The target is a bacterial UPF0033 domain-containing protein: MASDSEVDVGEMGCGELIITLMRAMKPLKTGQVLKVRALDPGAFADIPAWCKMRGYELLAVPGKGNNDRYYIKKR

The starting binder is a nanobody, numbered sequentially along its chain: QVQLVESGGGSVQAGGSLRLSCAASGSLSNFLALAWFRQAPGKGREGVAVIQKSTYYADAVKGRFTISQDNAKNTLYLQMNSLKPEDTAMYYCAASRIYDRNNPFLGLEAYDYWGQGTQVTVSS

Co-folded model of the target and the binder:
Amino acid sequence: MASDSEVDVGEMGCGELIITLMRAMKPLKTGQVLKVRALDPGAFADIPAWCKMRGYELLAVPGKGNNDRYYIKKR
Amino acid sequence: QVQLVESGGGSVQAGGSLRLSCAASGSLSNFLALAWFRQAPGKGREGVAVIQKSTYYADAVKGRFTISQDNAKNTLYLQMNSLKPEDTAMYYCAASRIYDRNNPFLGLEAYDYWGQGTQVTVSS
């Protein structure tokens, strides 16, 4: 899946994760996609919740063959 | 947390060369942007060279400076040739977890890891 920007948050969780995602998302324009590598198990709950709160489109989450990638479209 | 330490700065006459090193306390492979910035007295910090997926250079240094890295040594380099007095500045290495294909140098706020700087002075 294509992306315009990427951020590797590693094992960051909770607030640090969200603040880092906010920094990475800020320069993107509407319609651009951020690829996120997030290794913390809590990210699987936190990232979708954050996207819902902000109105971002969550295009993909970790699944079979992908254990750590999220794709988020800025709306 | 990764610490960055610059070395290799000094005084040199115009036309000379210097090679800056930036030693990391851990692996550089986790960063999506590795960069050199510089700041002259009374001026803002400006991008000099960056490695994202490709290398990019400020116009003022193109053809004279080369950024490179050695992942085995966790070290970032800046080879500076044909130095000019205008290159006099404090040079900083920096690292970011962010890649942005539309903004090669990123904003300063995207860099969470900074060295303390090494002074380069180029005399006429």
């Amino acid at each position: 899946m294509a992306s315009d920007s990427e951020v590797d948050v590693g094992e960051m969780g909770c607030g640090e994760l969200i603040i880092t995602l906010m920094r990475a998302m800020k320069p993107l324009k509407t319609g651009q996609v951020l690829k996120v590598r997030a290794l913390d198990p809590g990210a699987f709950a936190d990232i979708p919740a954050w996207c819902k709160m902000r109105g971002y489109e969550l295009l993909a989450v970790p699944g079979k063959g992908n254990n750590d990638r999220y794709y988020i479209k800025k709306r | 947390q990764v610490q960055l330490v610059e070395s290799g700065g000094g005084s040199v006459q115009a036309g000379g060369s210097l090679r800056l090193s930036c030693a990391a306390s851990g692996s550089l492979s986790n960063f999506l942007a590795l960069a050199w910035f510089r700041q002259a007295p009374g001026k803002g910090r400006e991008g000099v060279a960056v490695i994202q997926k490709s290398t990019y250079y400020a116009d003022a240094v193109k053809g004279r400076f080369t950024i490179s890295q050695d992942n085995a040594k966790n070290t970032l380099y800046l080879q500076m040739n044909s130095l000019k007095p205008e290159d006099t500045a404090m040079y900083y290495c920096a690292a970011s977890r962010i890649y942005d294909r539309n903004n090669p140098f990123l904003g300063l706020e995207a860099y969470d890891y900074w060295g303390q700087g090494t002074q380069v002075t180029v005399s006429s």

All structures and binding effects described here are computed predictions, not measurements.

What happens to binding in the nanobody's Y99F variant? It likely stays put. Tyrosine or phenylalanine, this CDR3 residue lies against target E6 and hydrogen-bonds through its backbone to target S5 and E6, so the hydroxyl appears dispensable. Binder R101 gains a hydrogen bond to the backbone of target S3, without evident benefit. The starting design remains the parent sequence, on which the next variant is built.

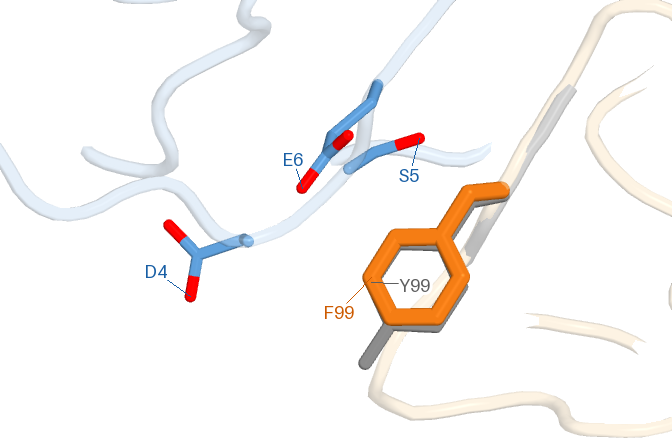
Binder Y99F, with the old side chain in gray, the new one in orange, and target D4, S5 and E6 in blue. Throughout, dashed lines are the polar contacts of just the one model drawn; a bond that most other predictions lack is treated as absent in the text.

Is binding preserved, improved, or reduced following Y99F/N102H? Improved, the prediction says. In CDR3, N102 only grazes target Q32, whereas histidine rests its ring against target D4 and hydrogen-bonds to it. Binder N30, in CDR1, also picks up a hydrogen bond and packing with target D8. Since Y99F alone changes little, the histidine probably supplies the gain. Both replacements enter the parent sequence.

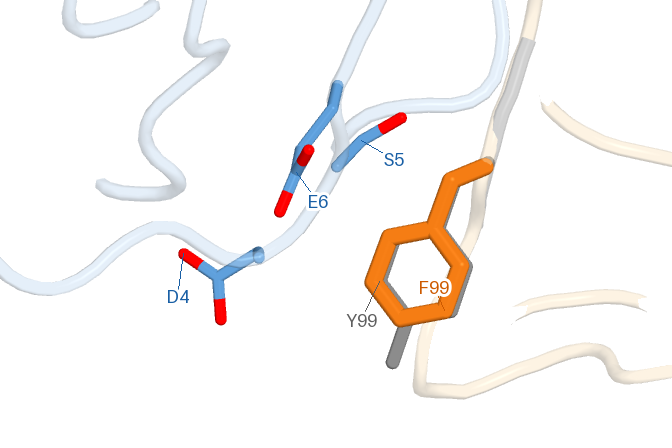
Binder Y99F near target D4, S5 and E6.

Briefly: D100N and binding? Likely improves it. This CDR3 residue brushes target D4 and S5 either way, with asparagine also just reaching L28, while binder N30 loses its hydrogen bond to target D8. These contacts do not explain the gain, though removing a negative charge near the acidic D4 may ease repulsion. D100N is carried forward.

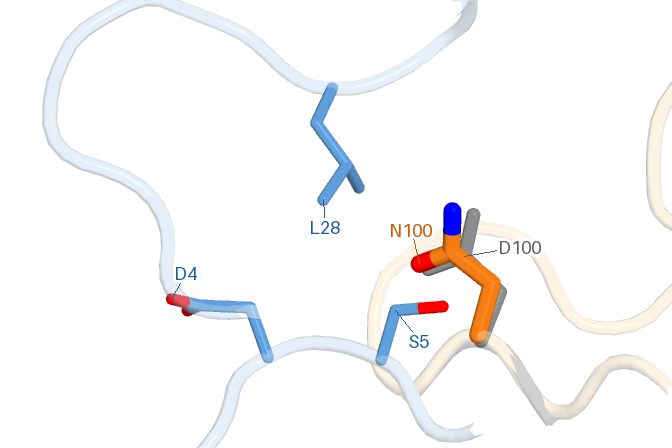
Binder D100N beside target D4, S5 and L28.

What happens to binding with F31L/D112F? It likely goes up. Neither side chain at CDR1 position 31 keeps a steady contact with the target. In CDR3, position 112 trades a salt bridge with target R23 for packing against the helical residues T20 and R23, whose methyl and methylene groups may suit an aromatic ring. Hydrogen bonds also form from binder N30 to target D8, from binder R97 to the backbone of target V9, and between the backbone of binder E109 and target R23. Neither replacement is isolated here, and both join the parent sequence.

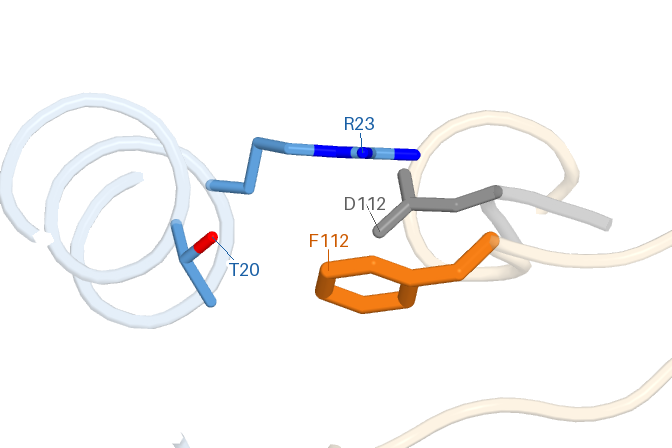
Binder D112F with target T20 and R23.

Does K53I/N100T preserve, improve, or reduce binding? It is predicted to reduce it sharply. K53, in CDR2, forms a salt bridge with target E6, while the uncharged isoleucine finds no lasting contact. Binder T100 packs against target S5, as N100 now does in the parent sequence, and adds a hydrogen bond to the backbone of target D4. Binder R97 loses its bond to target V9. The missing salt bridge is a plausible cause, but threonine may share the blame. Neither replacement is kept.

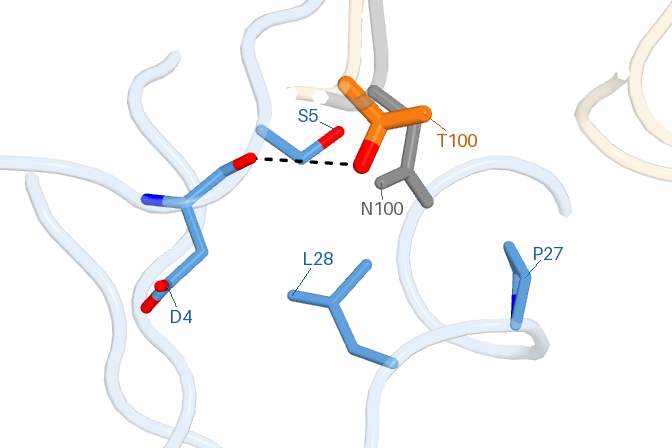
Binder N100T among target D4, S5, P27 and L28.

In short: R97T/I98K and binding? Likely impairs it severely. In the parent sequence's CDR3, R97 pairs backbone to backbone with target D8, hydrogen-bonds to the main chain of D8 and V9, and lies against D8 and M12. Its neighbor I98 nestles against target V7 and A24. The variant cannot be placed reliably on the target, so its contacts are unknown. Threonine may lack the necessary reach, and lysine may bring charge to a nonpolar patch. The parent sequence stands.

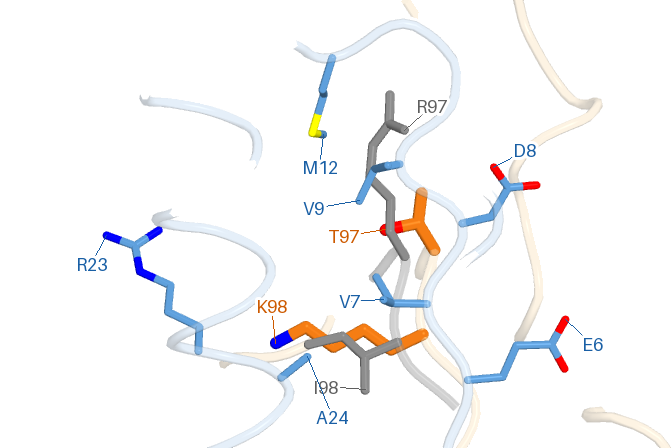
Binder R97T/I98K with target E6, V7, D8, V9, M12, R23 and A24.

What becomes of binding in the I98N/A110E variant? It likely falls steeply. The polar N98 of the binder still meets target A24 but loses V7, and binder R97 no longer bonds to target V9. CDR3 position 110, which as alanine only skims target R23, reaches target P27 as glutamate. Poorer hydrophobic packing at 98 could account for the fall, although the two effects are not separated. Both replacements are dropped.

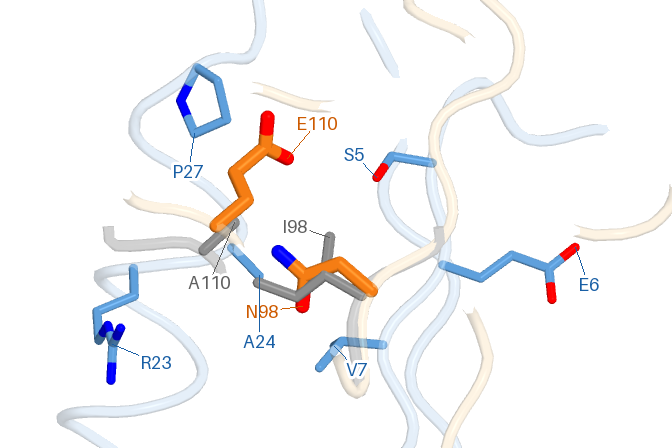
Binder I98N/A110E with target S5, E6, V7, R23, A24 and P27.

Is binding preserved, improved, or reduced after A110D/F112D? Reduced, as modelled. Binder position 110 remains at the fringe of target R23. Binder D112 recovers its salt bridge with R23 but gives up the ring's packing on the target helix. Binder E109 loses its backbone bond to R23 and a salt bridge with target K26, and binder R97 its bond to target V9. Together with the F31L/D112F result, this suggests that packing serves position 112 better than charge pairing. The parent sequence is unchanged.

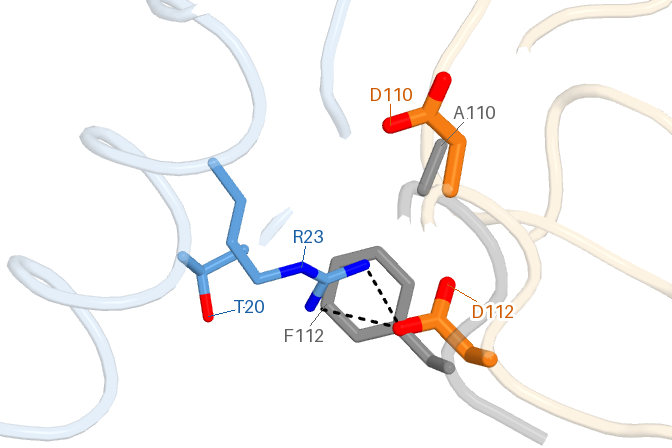
Binder A110D/F112D beside target T20 and R23.

Briefly: N100Y/H102Y and binding? Expected to impair it greatly. Binder Y100 extends its packing from target S5 to L28. Binder Y102 still leans on target D4 but lacks the histidine's hydrogen bond, and the bond from binder R97 to target V9 disappears. Lost hydrogen bonds or the bulk of the new rings may be responsible. The variant is set aside.

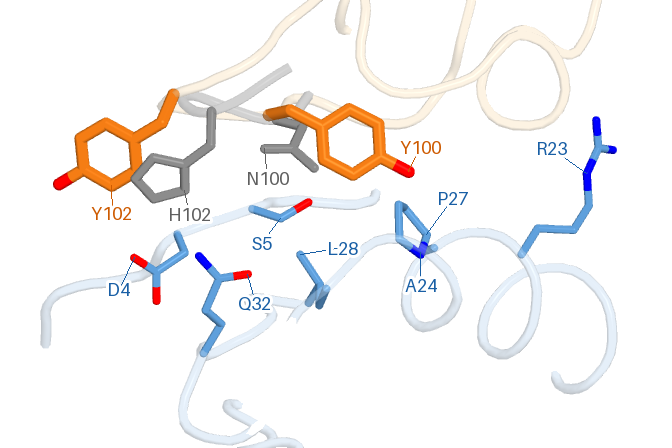
Binder N100Y/H102Y with target D4, S5, R23, A24, P27, L28 and Q32.

What does R97W do to binding? It likely sends it far down. The binder's tryptophan keeps the backbone pairing with target D8 and packs against target M12 and T20. However, arginine's additional bonds to the main chain of D8 and V9 vanish, as do its packing on D8 and the hydrogen bond from binder N30. This single replacement suggests that bulk cannot substitute for a long, flexible hydrogen-bond donor here. R97 stays.

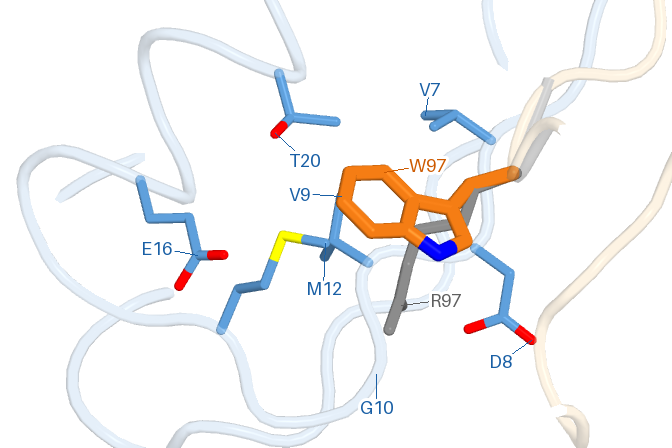
Binder R97W among target V7, D8, V9, G10, M12, E16 and T20.

Following I98W/F112D, is binding preserved, improved, or reduced? Greatly reduced, by prediction. Binder W98 retains target V7 and A24 and also reaches R23, while binder D112 hardly meets R23 and forms no salt bridge. Binder R97 keeps its backbone pairing but loses its other bonds to target D8 and V9 and its contact with M12. An oversized residue at 98 may displace its neighbor, on top of any cost of removing F112. Neither replacement is retained.

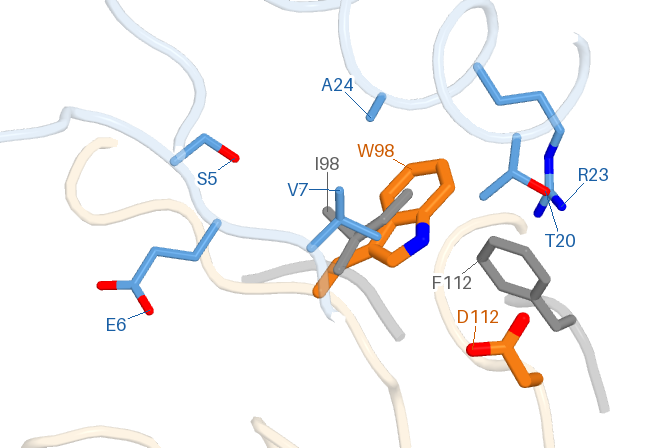
Binder I98W/F112D with target S5, E6, V7, T20, R23 and A24.

R97F/F112M and binding? Likely impairs it. Binder F97 holds the backbone pairing with target D8 and the contact with M12, but its ring cannot donate arginine's hydrogen bonds. Binder M112 touches target R23 and misses T20. Binder E109 loses its salt bridge with target K26, and binder Y111 its backbone bond to R23. Either replacement could contribute, and the parent sequence stays as it is.

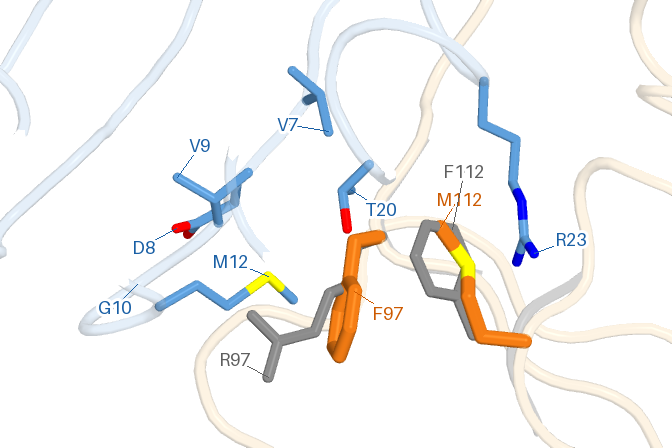
Binder R97F/F112M with target V7, D8, V9, G10, M12, T20 and R23.

What happens to binding in the N100L/F112W variant? It likely drops a long way. In the parent sequence, N100 sits against target S5, and F112 against target T20 and R23. No dependable bound arrangement emerges for the variant, so contacts cannot explain the drop. Leucine may suit its polar neighbors poorly, or tryptophan may be too large to lie along the helix. Both are discarded.

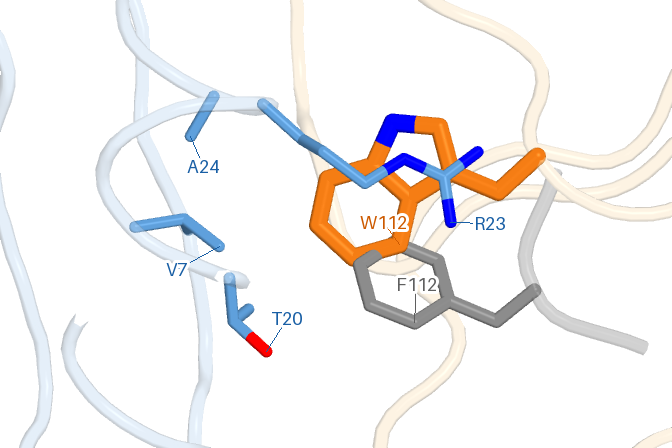
Binder F112W with target V7, T20, R23 and A24.

Is binding preserved, improved, or reduced by I98G/H102Y? Heavily reduced, as computed. With no side chain, binder G98 leaves target A24 and scarcely reaches E6 and V7, and it may also loosen CDR3. Binder Y102 again meets target D4 without a hydrogen bond. Binder R97 and Y111 lose their bonds to target V9 and R23, respectively, and a new salt bridge from binder R101 to target E6 apparently fails to compensate. The parent sequence is retained.

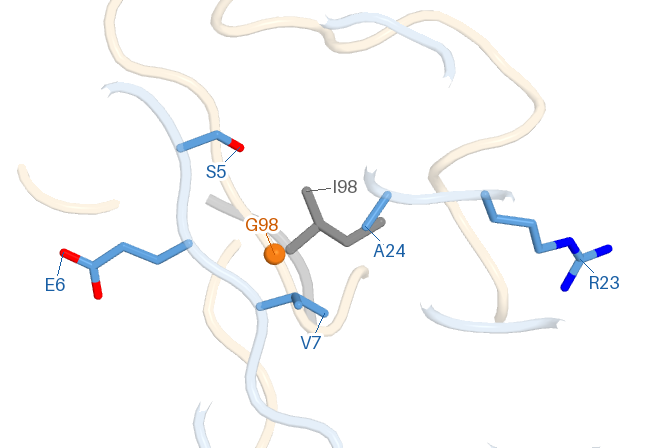
Binder I98G near target S5, E6, V7, R23 and A24.

Briefly: H102V and binding? Predicted to impair it. The binder's histidine packs and hydrogen-bonds with target D4, whereas the short, nonpolar valine makes only glancing contact with target D4 and Q32. Binder R101 again gains a salt bridge with target E6. Like the earlier gain over asparagine, this suggests that histidine's hold on D4 matters. H102 stays.

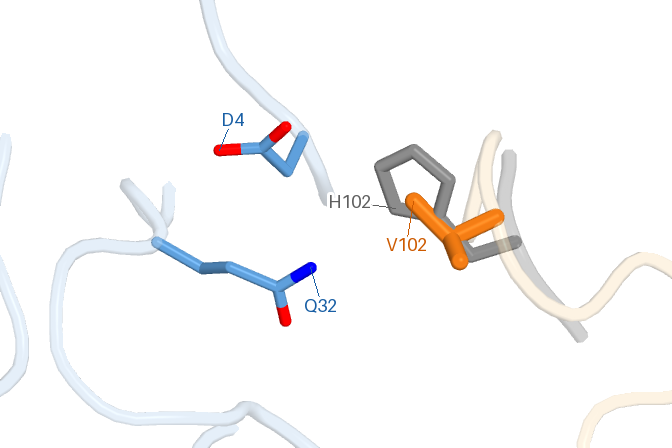
Binder H102V beside target D4 and Q32.

What happens to binding with E109Q? It likely stays about the same. This CDR3 residue loses its salt bridge with target K26 but keeps its backbone hydrogen bond to target R23. The charge pair therefore seems to add little, as is common where water competes for both partners. The replacement is not adopted.

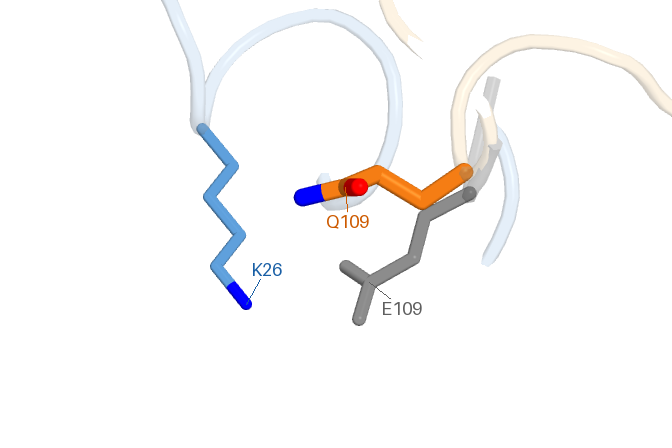
Binder E109Q near target K26.

The best design overall carries F31L/Y99F/D100N/N102H/D112F and is predicted to bind far better than the starting nanobody, with a confidently modelled interface: QVQLVESGGGSVQAGGSLRLSCAASGSLSNLLALAWFRQAPGKGREGVAVIQKSTYYADAVKGRFTISQDNAKNTLYLQMNSLKPEDTAMYYCAASRIFNRHNPFLGLEAYFYWGQGTQVTVSS

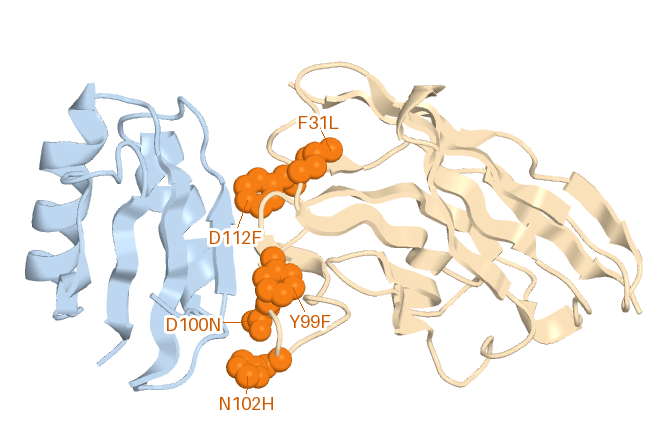
The final complex, with the target in pale blue, the binder in pale orange, and side chains that differ from the start as orange spheres.

The predictions favor a binder whose CDR3 runs along the target's D4 to D8 stretch, with the backbones of binder residues 97, 99 and 101 pairing with target D8, E6 and D4. Among the binder's side chains, the clearest preferences are arginine at 97, donating hydrogen bonds to the target's main chain, and histidine at 102, packing and bonding with target D4. Neutral asparagine is favored over aspartate at 100, while either tyrosine or phenylalanine serves at 99, and the charge at 109 appears optional.

Less certainly, because the evidence comes from paired replacements, the predictions favor a medium-sized hydrophobic residue such as isoleucine at binder position 98 against target V7 and A24, phenylalanine at 112 against target T20 and R23, and lysine at 53 opposite target E6. In the binder, they disfavor aromatic rings at 97, glycine or polar or very large residues at 98, a return to aspartate at 112, and side chains at 102 that give up the hydrogen bond to target D4.